# Fitting a minibinder to steroid delta-isomerase

A phenylalanine on a loop, with an arginine right beside it, marks this site on steroid delta-isomerase from Cytophagales. Nearby helices and strands add methionines, aromatic rings and polar side chains. The binder is a helical miniprotein of 91 residues.

Target sequence: MKYVIALLILLPTLGYSQTPTELADLQLKGYNERNIELFLEAYSDTVKVYNFPNQLMYTGKTTMRQNYAGMFTNLPDLHCTIKSRVVVGNTVIDEEQVLFRKGQPEFHAVAIYKIANGKIQEVYFIAER

Starting binder: GYLEELLKELDEVKEEIKKNPDQKLLEKYKEKVVDIMLKFLPHAAPRLYVKIIQVFGKIGNAKTPEELAKSGIEKLKEVIKEQIEIEKEEQ

Modelled complex:
Amino acid sequence: MKYVIALLILLPTLGYSQTPTELADLQLKGYNERNIELFLEAYSDTVKVYNFPNQLMYTGKTTMRQNYAGMFTNLPDLHCTIKSRVVVGNTVIDEEQVLFRKGQPEFHAVAIYKIANGKIQEVYFIAER
Amino acid sequence: GYLEELLKELDEVKEEIKKNPDQKLLEKYKEKVVDIMLKFLPHAAPRLYVKIIQVFGKIGNAKTPEELAKSGIEKLKEVIKEQIEIEKEEQ
Repeated sequence: MKYVIALLILLPTLGYSQTPTELADLQLKGYNERNIELFLEAYSDTVKVYNFPNQLMYTGKTTMRQNYAGMFTNLPDLHCTIKSRVVVGNTVIDEEQVLFRKGQPEFHAVAIYKIANGKIQEVYFIAER
Repeated sequence: GYLEELLKELDEVKEEIKKNPDQKLLEKYKEKVVDIMLKFLPHAAPRLYVKIIQVFGKIGNAKTPEELAKSGIEKLKEVIKEQIEIEKEEQ
């Protein structure tokens, strides 16, 4: 007699979805660990990145990988601290302080994340200088 | 000014690479370029932020000293020159 063992553990994967805050935190964790695959997991394949309000800088996760992977490899001190956060619906707004190298001035910026379909679809940067 | 001096420093790194393109020195050359980038950052206008990230990507992704010179250094020079033009408009 052959047996059939049905594994009924699929329920946790059904209905699983990351909130806007969880997605923003996922990419922040990837950034601060300099883990490119973890960072990219939060983003849609067709993510659009803007300079606020509407200057499109690039599209796509492939280009995003190119922009960030080298940075993660070459900046061992890279760290982003979230100074404040606003969450409204599917929008997360992070006030950021970014350290590129210990002993150098930090960069102050705002990132706006728009979430849909379980991924970050748009990012808008406002850099304070 | 000091932005032009940074362009000069970048040209010096390019010449150093040309004279000694030894693969073992790639990480040393990347450190020099990142140091110059960090001298630039306090002067950068807010609208250059995404381009700054892109420069770090080109520096980091360079697999040879020649690629660093042609891609990373040239992109950084382009962004610094853009800042120089922004400053001229503000005067």

Nothing here is measured in a laboratory: structures and outcomes alike are computed. Each trial mutates the current lead, meaning the best binder so far, beginning with the starting design.

## Helix 3 and the loop before it

Trial 1. What follows from p.Lys30Glu with p.Phe56Tyr, when binder Lys30 in helix 2 has no steady target contact and Phe56 in helix 3 rests against target Met71, Leu75 and Phe100?

Prediction: The effect is negative. Glu30 also lacks a steady partner, while Tyr56 keeps Met71 and Leu75 but loses Phe100. A hydroxyl may suit this greasy patch poorly, though the two mutations cannot be separated.

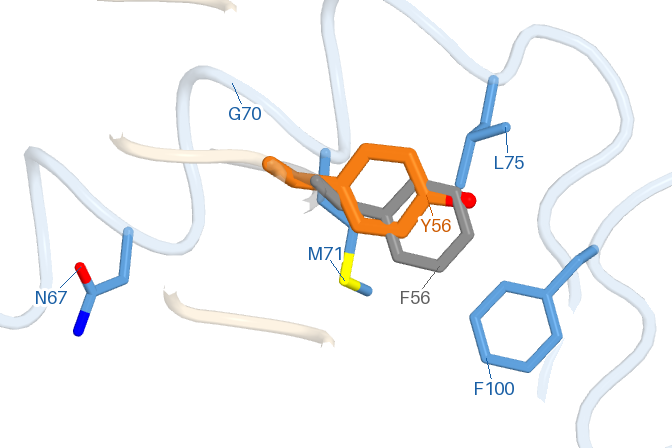
The site of p.Phe56Tyr, with the old side chain gray, the new one orange, and target residues including Met71, Leu75 and Phe100 blue. These views use one predicted model apiece and draw its polar contacts as dashes; the text follows the consensus of the predictions, so the two can differ.

Trial 2. Binder Val50 in helix 3 touches target Met57, Tyr58 and Phe125. How does p.Val50Ala fare?

Prediction: The variant is predicted to bind worse. Alanine reaches only Met57, although binder Asn61 gains contact with target Gln66. Valine's branches probably fill space beside the two aromatic rings.

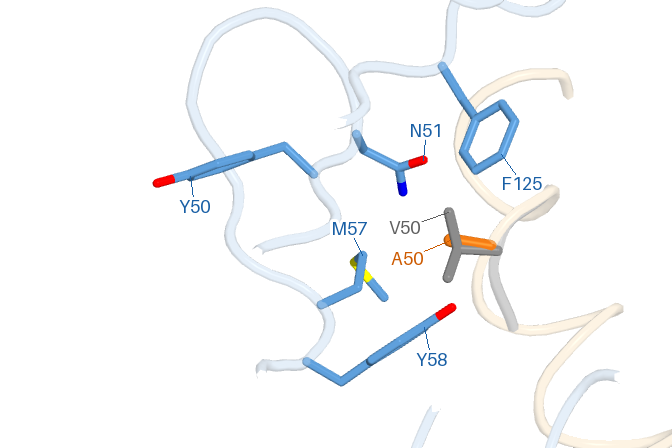
Binder p.Val50Ala beside target Met57, Tyr58 and Phe125.

Trial 3. What does p.Gly57Tyr do in helix 3, where the binder's glycine grazes target Gln66 and Asn67?

Prediction: Modelled binding is far weaker, and the binder cannot be placed reliably. The helix may lie too close to the target here to admit a ring.

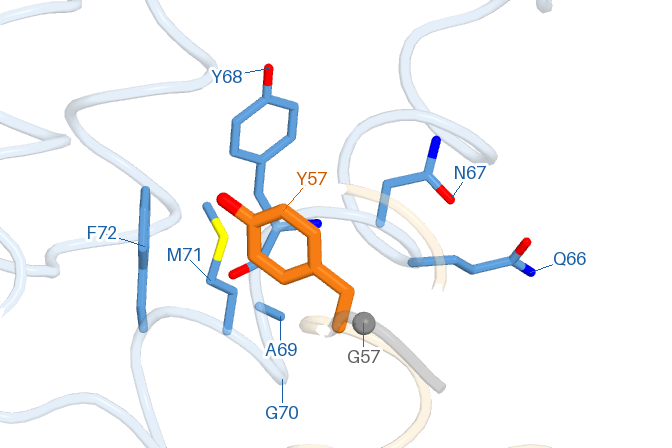
The p.Gly57Tyr variant laid onto the earlier pose, near target Gln66, Asn67, Gly70 and Met71.

Trial 4. Binder Lys51 in helix 3 lies against target Met57. What comes of p.Lys51Thr?

Prediction: The mutation is predicted to be very damaging. Threonine only brushes Met57, while binder Gln54 gains contact with target Asn67. Lysine's long hydrocarbon stem may cover methionine better, and threonine is also less comfortable in a helix.

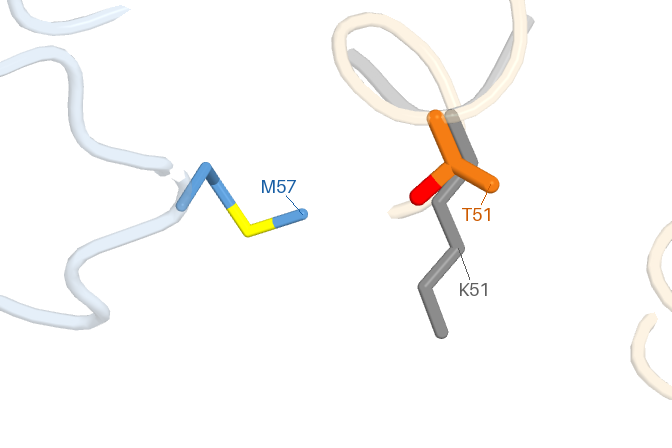
Binder p.Lys51Thr next to target Met57.

Trial 5. How does p.Gln54Arg turn out, given that this helix 3 glutamine only skims target Met57, Tyr58 and Asn67?

Prediction: By the model, the variant is much less likely to bind. No dependable arrangement emerges, so contacts cannot explain the result; arginine's length or charge may fit badly.

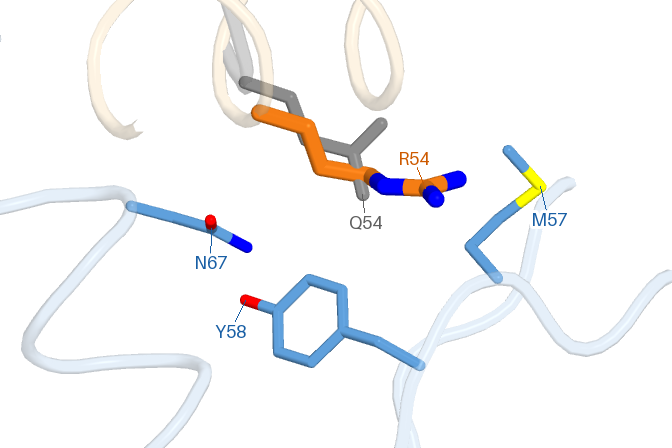
Binder p.Gln54Arg with target Met57, Tyr58 and Asn67.

Trial 6. Binder Pro46 in the loop leans on target Glu128, and binder Gly57 grazes target Gln66 and Asn67. What about p.Pro46Trp with p.Gly57Val?

Prediction: The predicted effect is strongly negative, and the binder's placement is uncertain. Crowding at position 57 would fit the tyrosine result too, but the tryptophan could contribute.

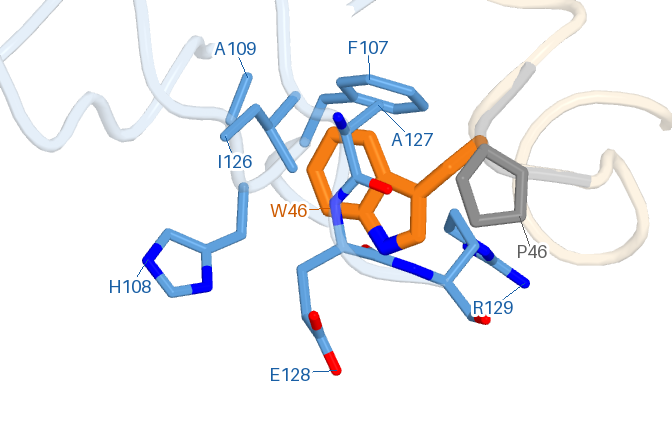
Binder p.Pro46Trp, with the variant laid onto the earlier pose, near target Phe107, Ala127 and Glu128.

## The flanks of the interface

Trial 7. Binder Leu38 in helix 2 touches target Arg101, and loop residue Arg47 makes a backbone hydrogen bond to target Asn51. What do p.Leu38Phe and p.Arg47Glu do together?

Prediction: The pair is predicted to be advantageous, and both enter the current lead. Phe38 spans target Leu75, Phe100, Arg101 and Gln104, while Glu47 keeps the backbone bond. Binder Gln54 gains target Asn67, and binder Leu41 loses target Phe100. The ring's broader coverage is a plausible reason, although neither mutation is tested alone.

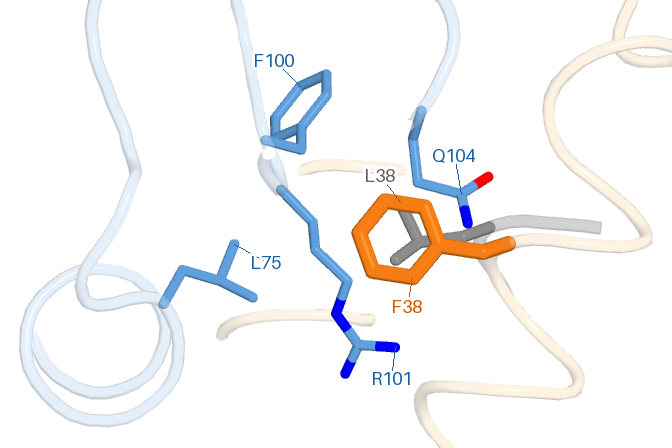
Binder p.Leu38Phe among target Leu75, Phe100, Arg101 and Gln104.

Trial 8. Binder Leu41 in helix 2 now lacks a steady target contact, while Asn61 in helix 3 hydrogen-bonds to the backbone of target Gln66 and Gly70. How do p.Leu41Val and p.Asn61Thr fare?

Prediction: Computed binding is much weaker. Val41 has no steady partner, Thr61 scarcely reaches Gln66, and binder Phe56 loses target Phe100. New salt bridges from binder Glu47 and Glu90 to target Arg129 do not compensate. The lost hydrogen bonds may matter, as may placing two beta-branched residues in helices.

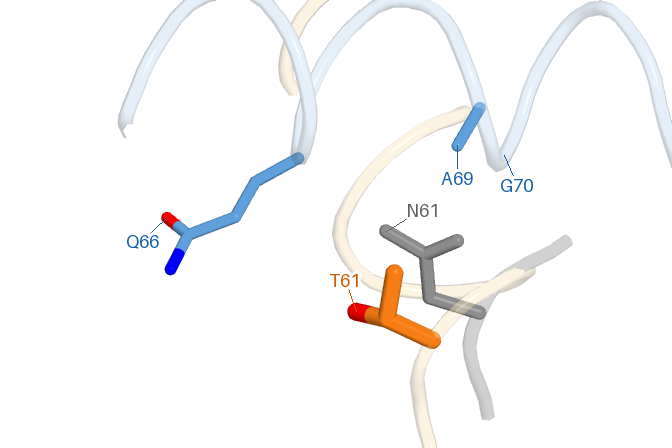
Binder p.Asn61Thr facing target Gln66, Ala69 and Gly70.

Trial 9. What happens with p.Gly60Leu in helix 3, where the glycine lightly touches target Gly70, Thr73 and Asn74?

Prediction: This design is predicted to bind better and becomes the current lead. Leu60 settles against target Gly70, Met71 and Asn74. Among other shifts, binder Tyr49 trades target Ala127 for Val98. Unlike binder position 57, this spot seems to have room that a nonpolar side chain can fill.

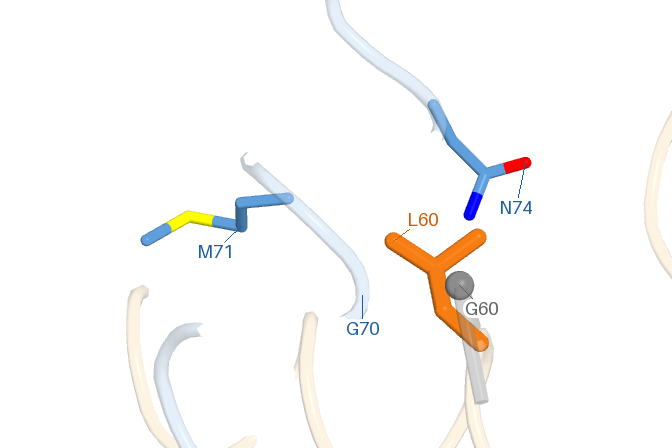
Binder p.Gly60Leu with target Gly70, Met71 and Asn74.

Trial 10. Binder Glu47 in the loop now rests on target Ala127. What does p.Glu47Tyr bring?

Prediction: The effect is positive, and the mutation is kept. Tyr47 lies against target Arg129, and its backbone hydrogen-bonds to that of target Glu128. Binder Ala45 also reaches Arg129, while binder Pro42 and Ile52 gain target Gln104 and Phe100, respectively. Aromatic rings pair well with arginine, which may steady the loop.

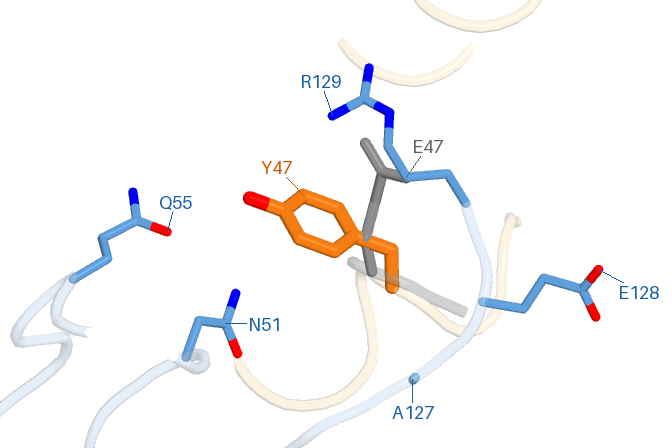
Binder p.Glu47Tyr near target Ala127, Glu128 and Arg129.

## The loop, helix 2 and the hydrophobic center

Trial 11. What results from p.Pro46Thr, when this loop proline only brushes target Phe107, His108, Ala127 and Glu128?

Prediction: Binding is less likely, by the model. Thr46 contacts Phe107 and hydrogen-bonds to the Glu128 backbone, but binder Ala45 loses target Arg129. Proline's rigidity may be worth more than the added contacts.

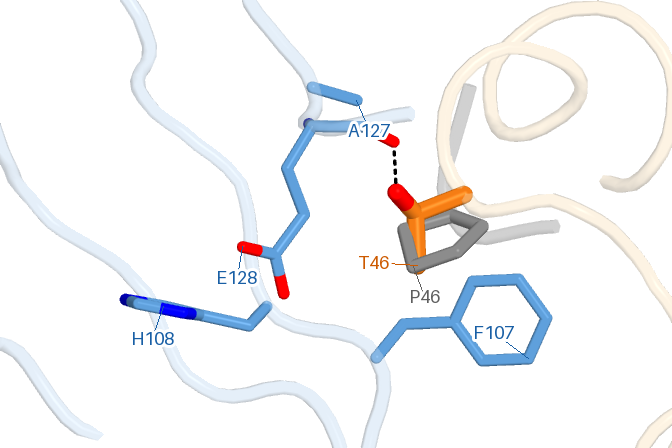
Binder p.Pro46Thr beside target Phe107, His108, Ala127 and Glu128.

Trial 12. In the current lead, Leu41 sits against target Phe100 and Phe107. How does p.Leu41Ser fare?

Prediction: The variant is predicted to bind far worse. Serine hardly reaches Phe107, and binder Phe38, Pro42 and Ala44 each lose an interaction, although binder Asp35 gains a salt bridge to target Arg101. A small polar residue probably leaves the two rings poorly covered.

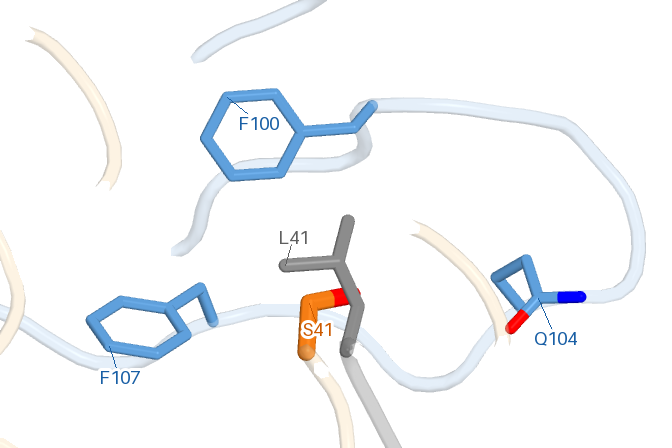
Binder p.Leu41Ser with target Phe100, Gln104 and Phe107.

Trial 13. In binder helix 3, Lys51 touches target Met57, and Ile53 nestles against target Asn67, Tyr68 and Met71. What follows from p.Lys51Leu with p.Ile53Trp?

Prediction: Together they are predicted to be severely damaging, leaving no trustworthy placement. Tryptophan may be too bulky for isoleucine's space, but losing the lysine could also matter.

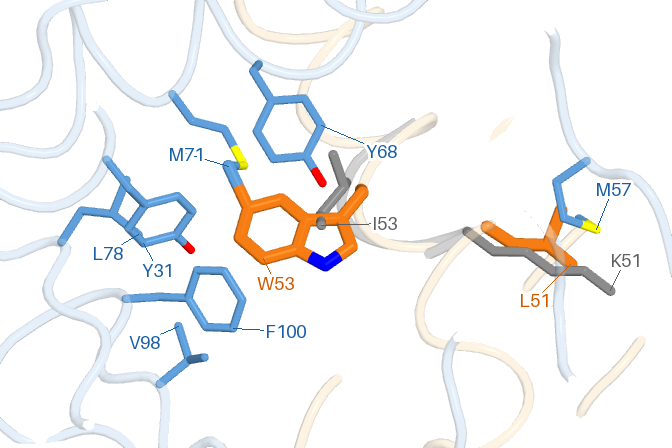
Binder p.Ile53Trp and p.Lys51Leu with target Met57, Tyr68, Met71 and Phe100.

Trial 14. Binder Phe38 covers target Leu75, Phe100, Arg101 and Gln104, while binder Tyr47 engages target Glu128 and Arg129. What about p.Phe38Asp with p.Tyr47Glu?

Prediction: Expected binding is weaker. Asp38 keeps Gln104 and forms a salt bridge with Arg101, but gives up Leu75 and Phe100. Glu47 merely skims target Asn51 and Ala127. The reversal at position 47 probably contributes, given trial 10, so the aspartate's own effect is unclear.

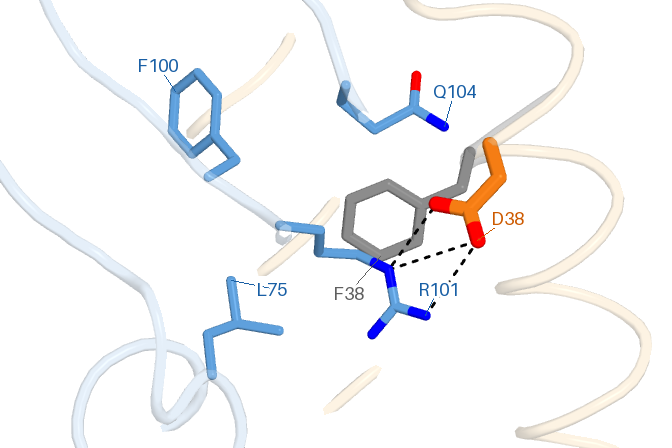
Binder p.Phe38Asp among target Leu75, Phe100, Arg101 and Gln104.

Trial 15. What does p.Val34Ile do in helix 2, where the valine makes glancing contact with target Arg101?

Prediction: The mutation is predicted to be tolerated, with little change, and is not carried forward. Isoleucine touches Arg101 just as lightly, and binder Ala45 loses target Arg129. This position seems too peripheral for one more carbon to count.

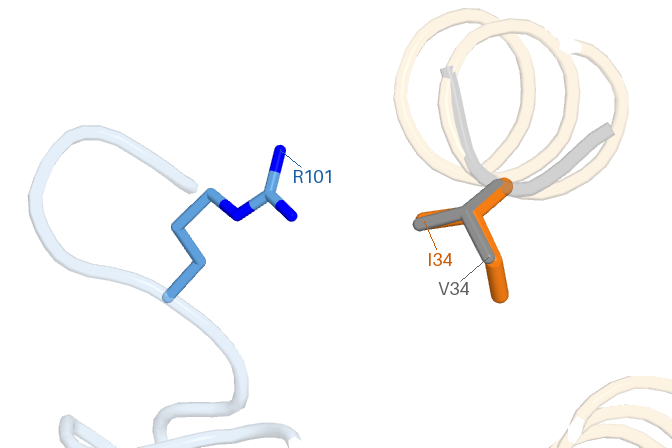
Binder p.Val34Ile near target Arg101.

Trial 16. Binder Leu41 meets target Phe100 and Phe107, and binder Leu60 meets target Gly70, Met71 and Asn74. How do p.Leu41Ile and p.Leu60Gly turn out?

Prediction: The predicted effect is negative. Ile41 retains both rings, but Gly60 has no steady contact, and binder Phe38 no longer rests on target Phe100 or Gln104. Removing Leu60 likely undoes the gain of trial 9, though isoleucine may share the responsibility.

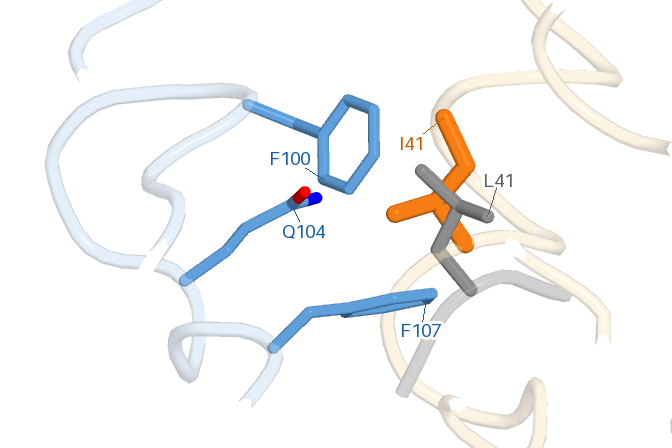
Binder p.Leu41Ile beside target Phe100, Gln104 and Phe107.

## The whole interface

The best design comes from trial 10 and carries p.Leu38Phe, p.Arg47Tyr (by way of glutamate) and p.Gly60Leu. It is predicted to bind far better than the start, with a confidently modelled interface.

Final binder: GYLEELLKELDEVKEEIKKNPDQKLLEKYKEKVVDIMFKFLPHAAPYLYVKIIQVFGKILNAKTPEELAKSGIEKLKEVIKEQIEIEKEEQ

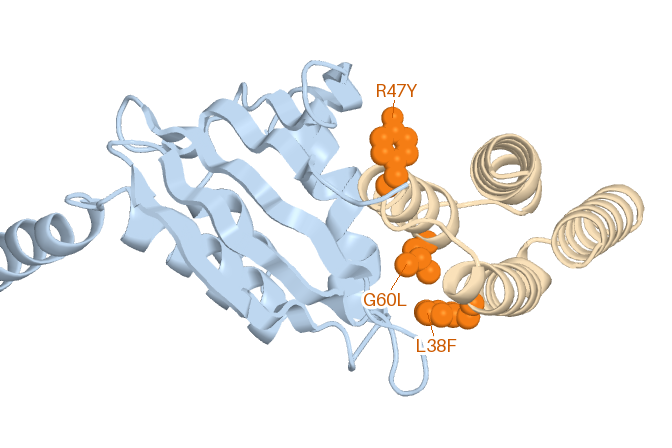
The final complex, with the target pale blue, the binder pale orange and side chains that differ from the start as orange spheres.

The predictions favor a broad nonpolar face on the binder. In helix 2, that means a ring at position 38 and a sizable hydrophobic residue, preferably leucine, at 41, together covering target Leu75, Phe100 and Phe107. In helix 3, binder Tyr49, Val50, Ile52, Ile53 and Phe56 meet the target's aromatic rings and methionines, and Leu60 extends that face toward target Asn74. Positions 49 and 52 are supported by contacts alone.

Around this center, the predictions favor proline at binder position 46, tyrosine at 47 against target Arg129, and lysine at 51 against target Met57. They also favor keeping binder Gln54 and Asn61, whose amides hydrogen-bond to the target backbone, and glycine at 57.

They argue against bulk at binder position 57, arginine at 54, threonine at 46, and shorter side chains at 41, 50 and 51. Tryptophan at 53, tyrosine at 56 and aspartate at 38 are suspect, though each appears only alongside another mutation. In these models, a new salt bridge does not make up for lost packing.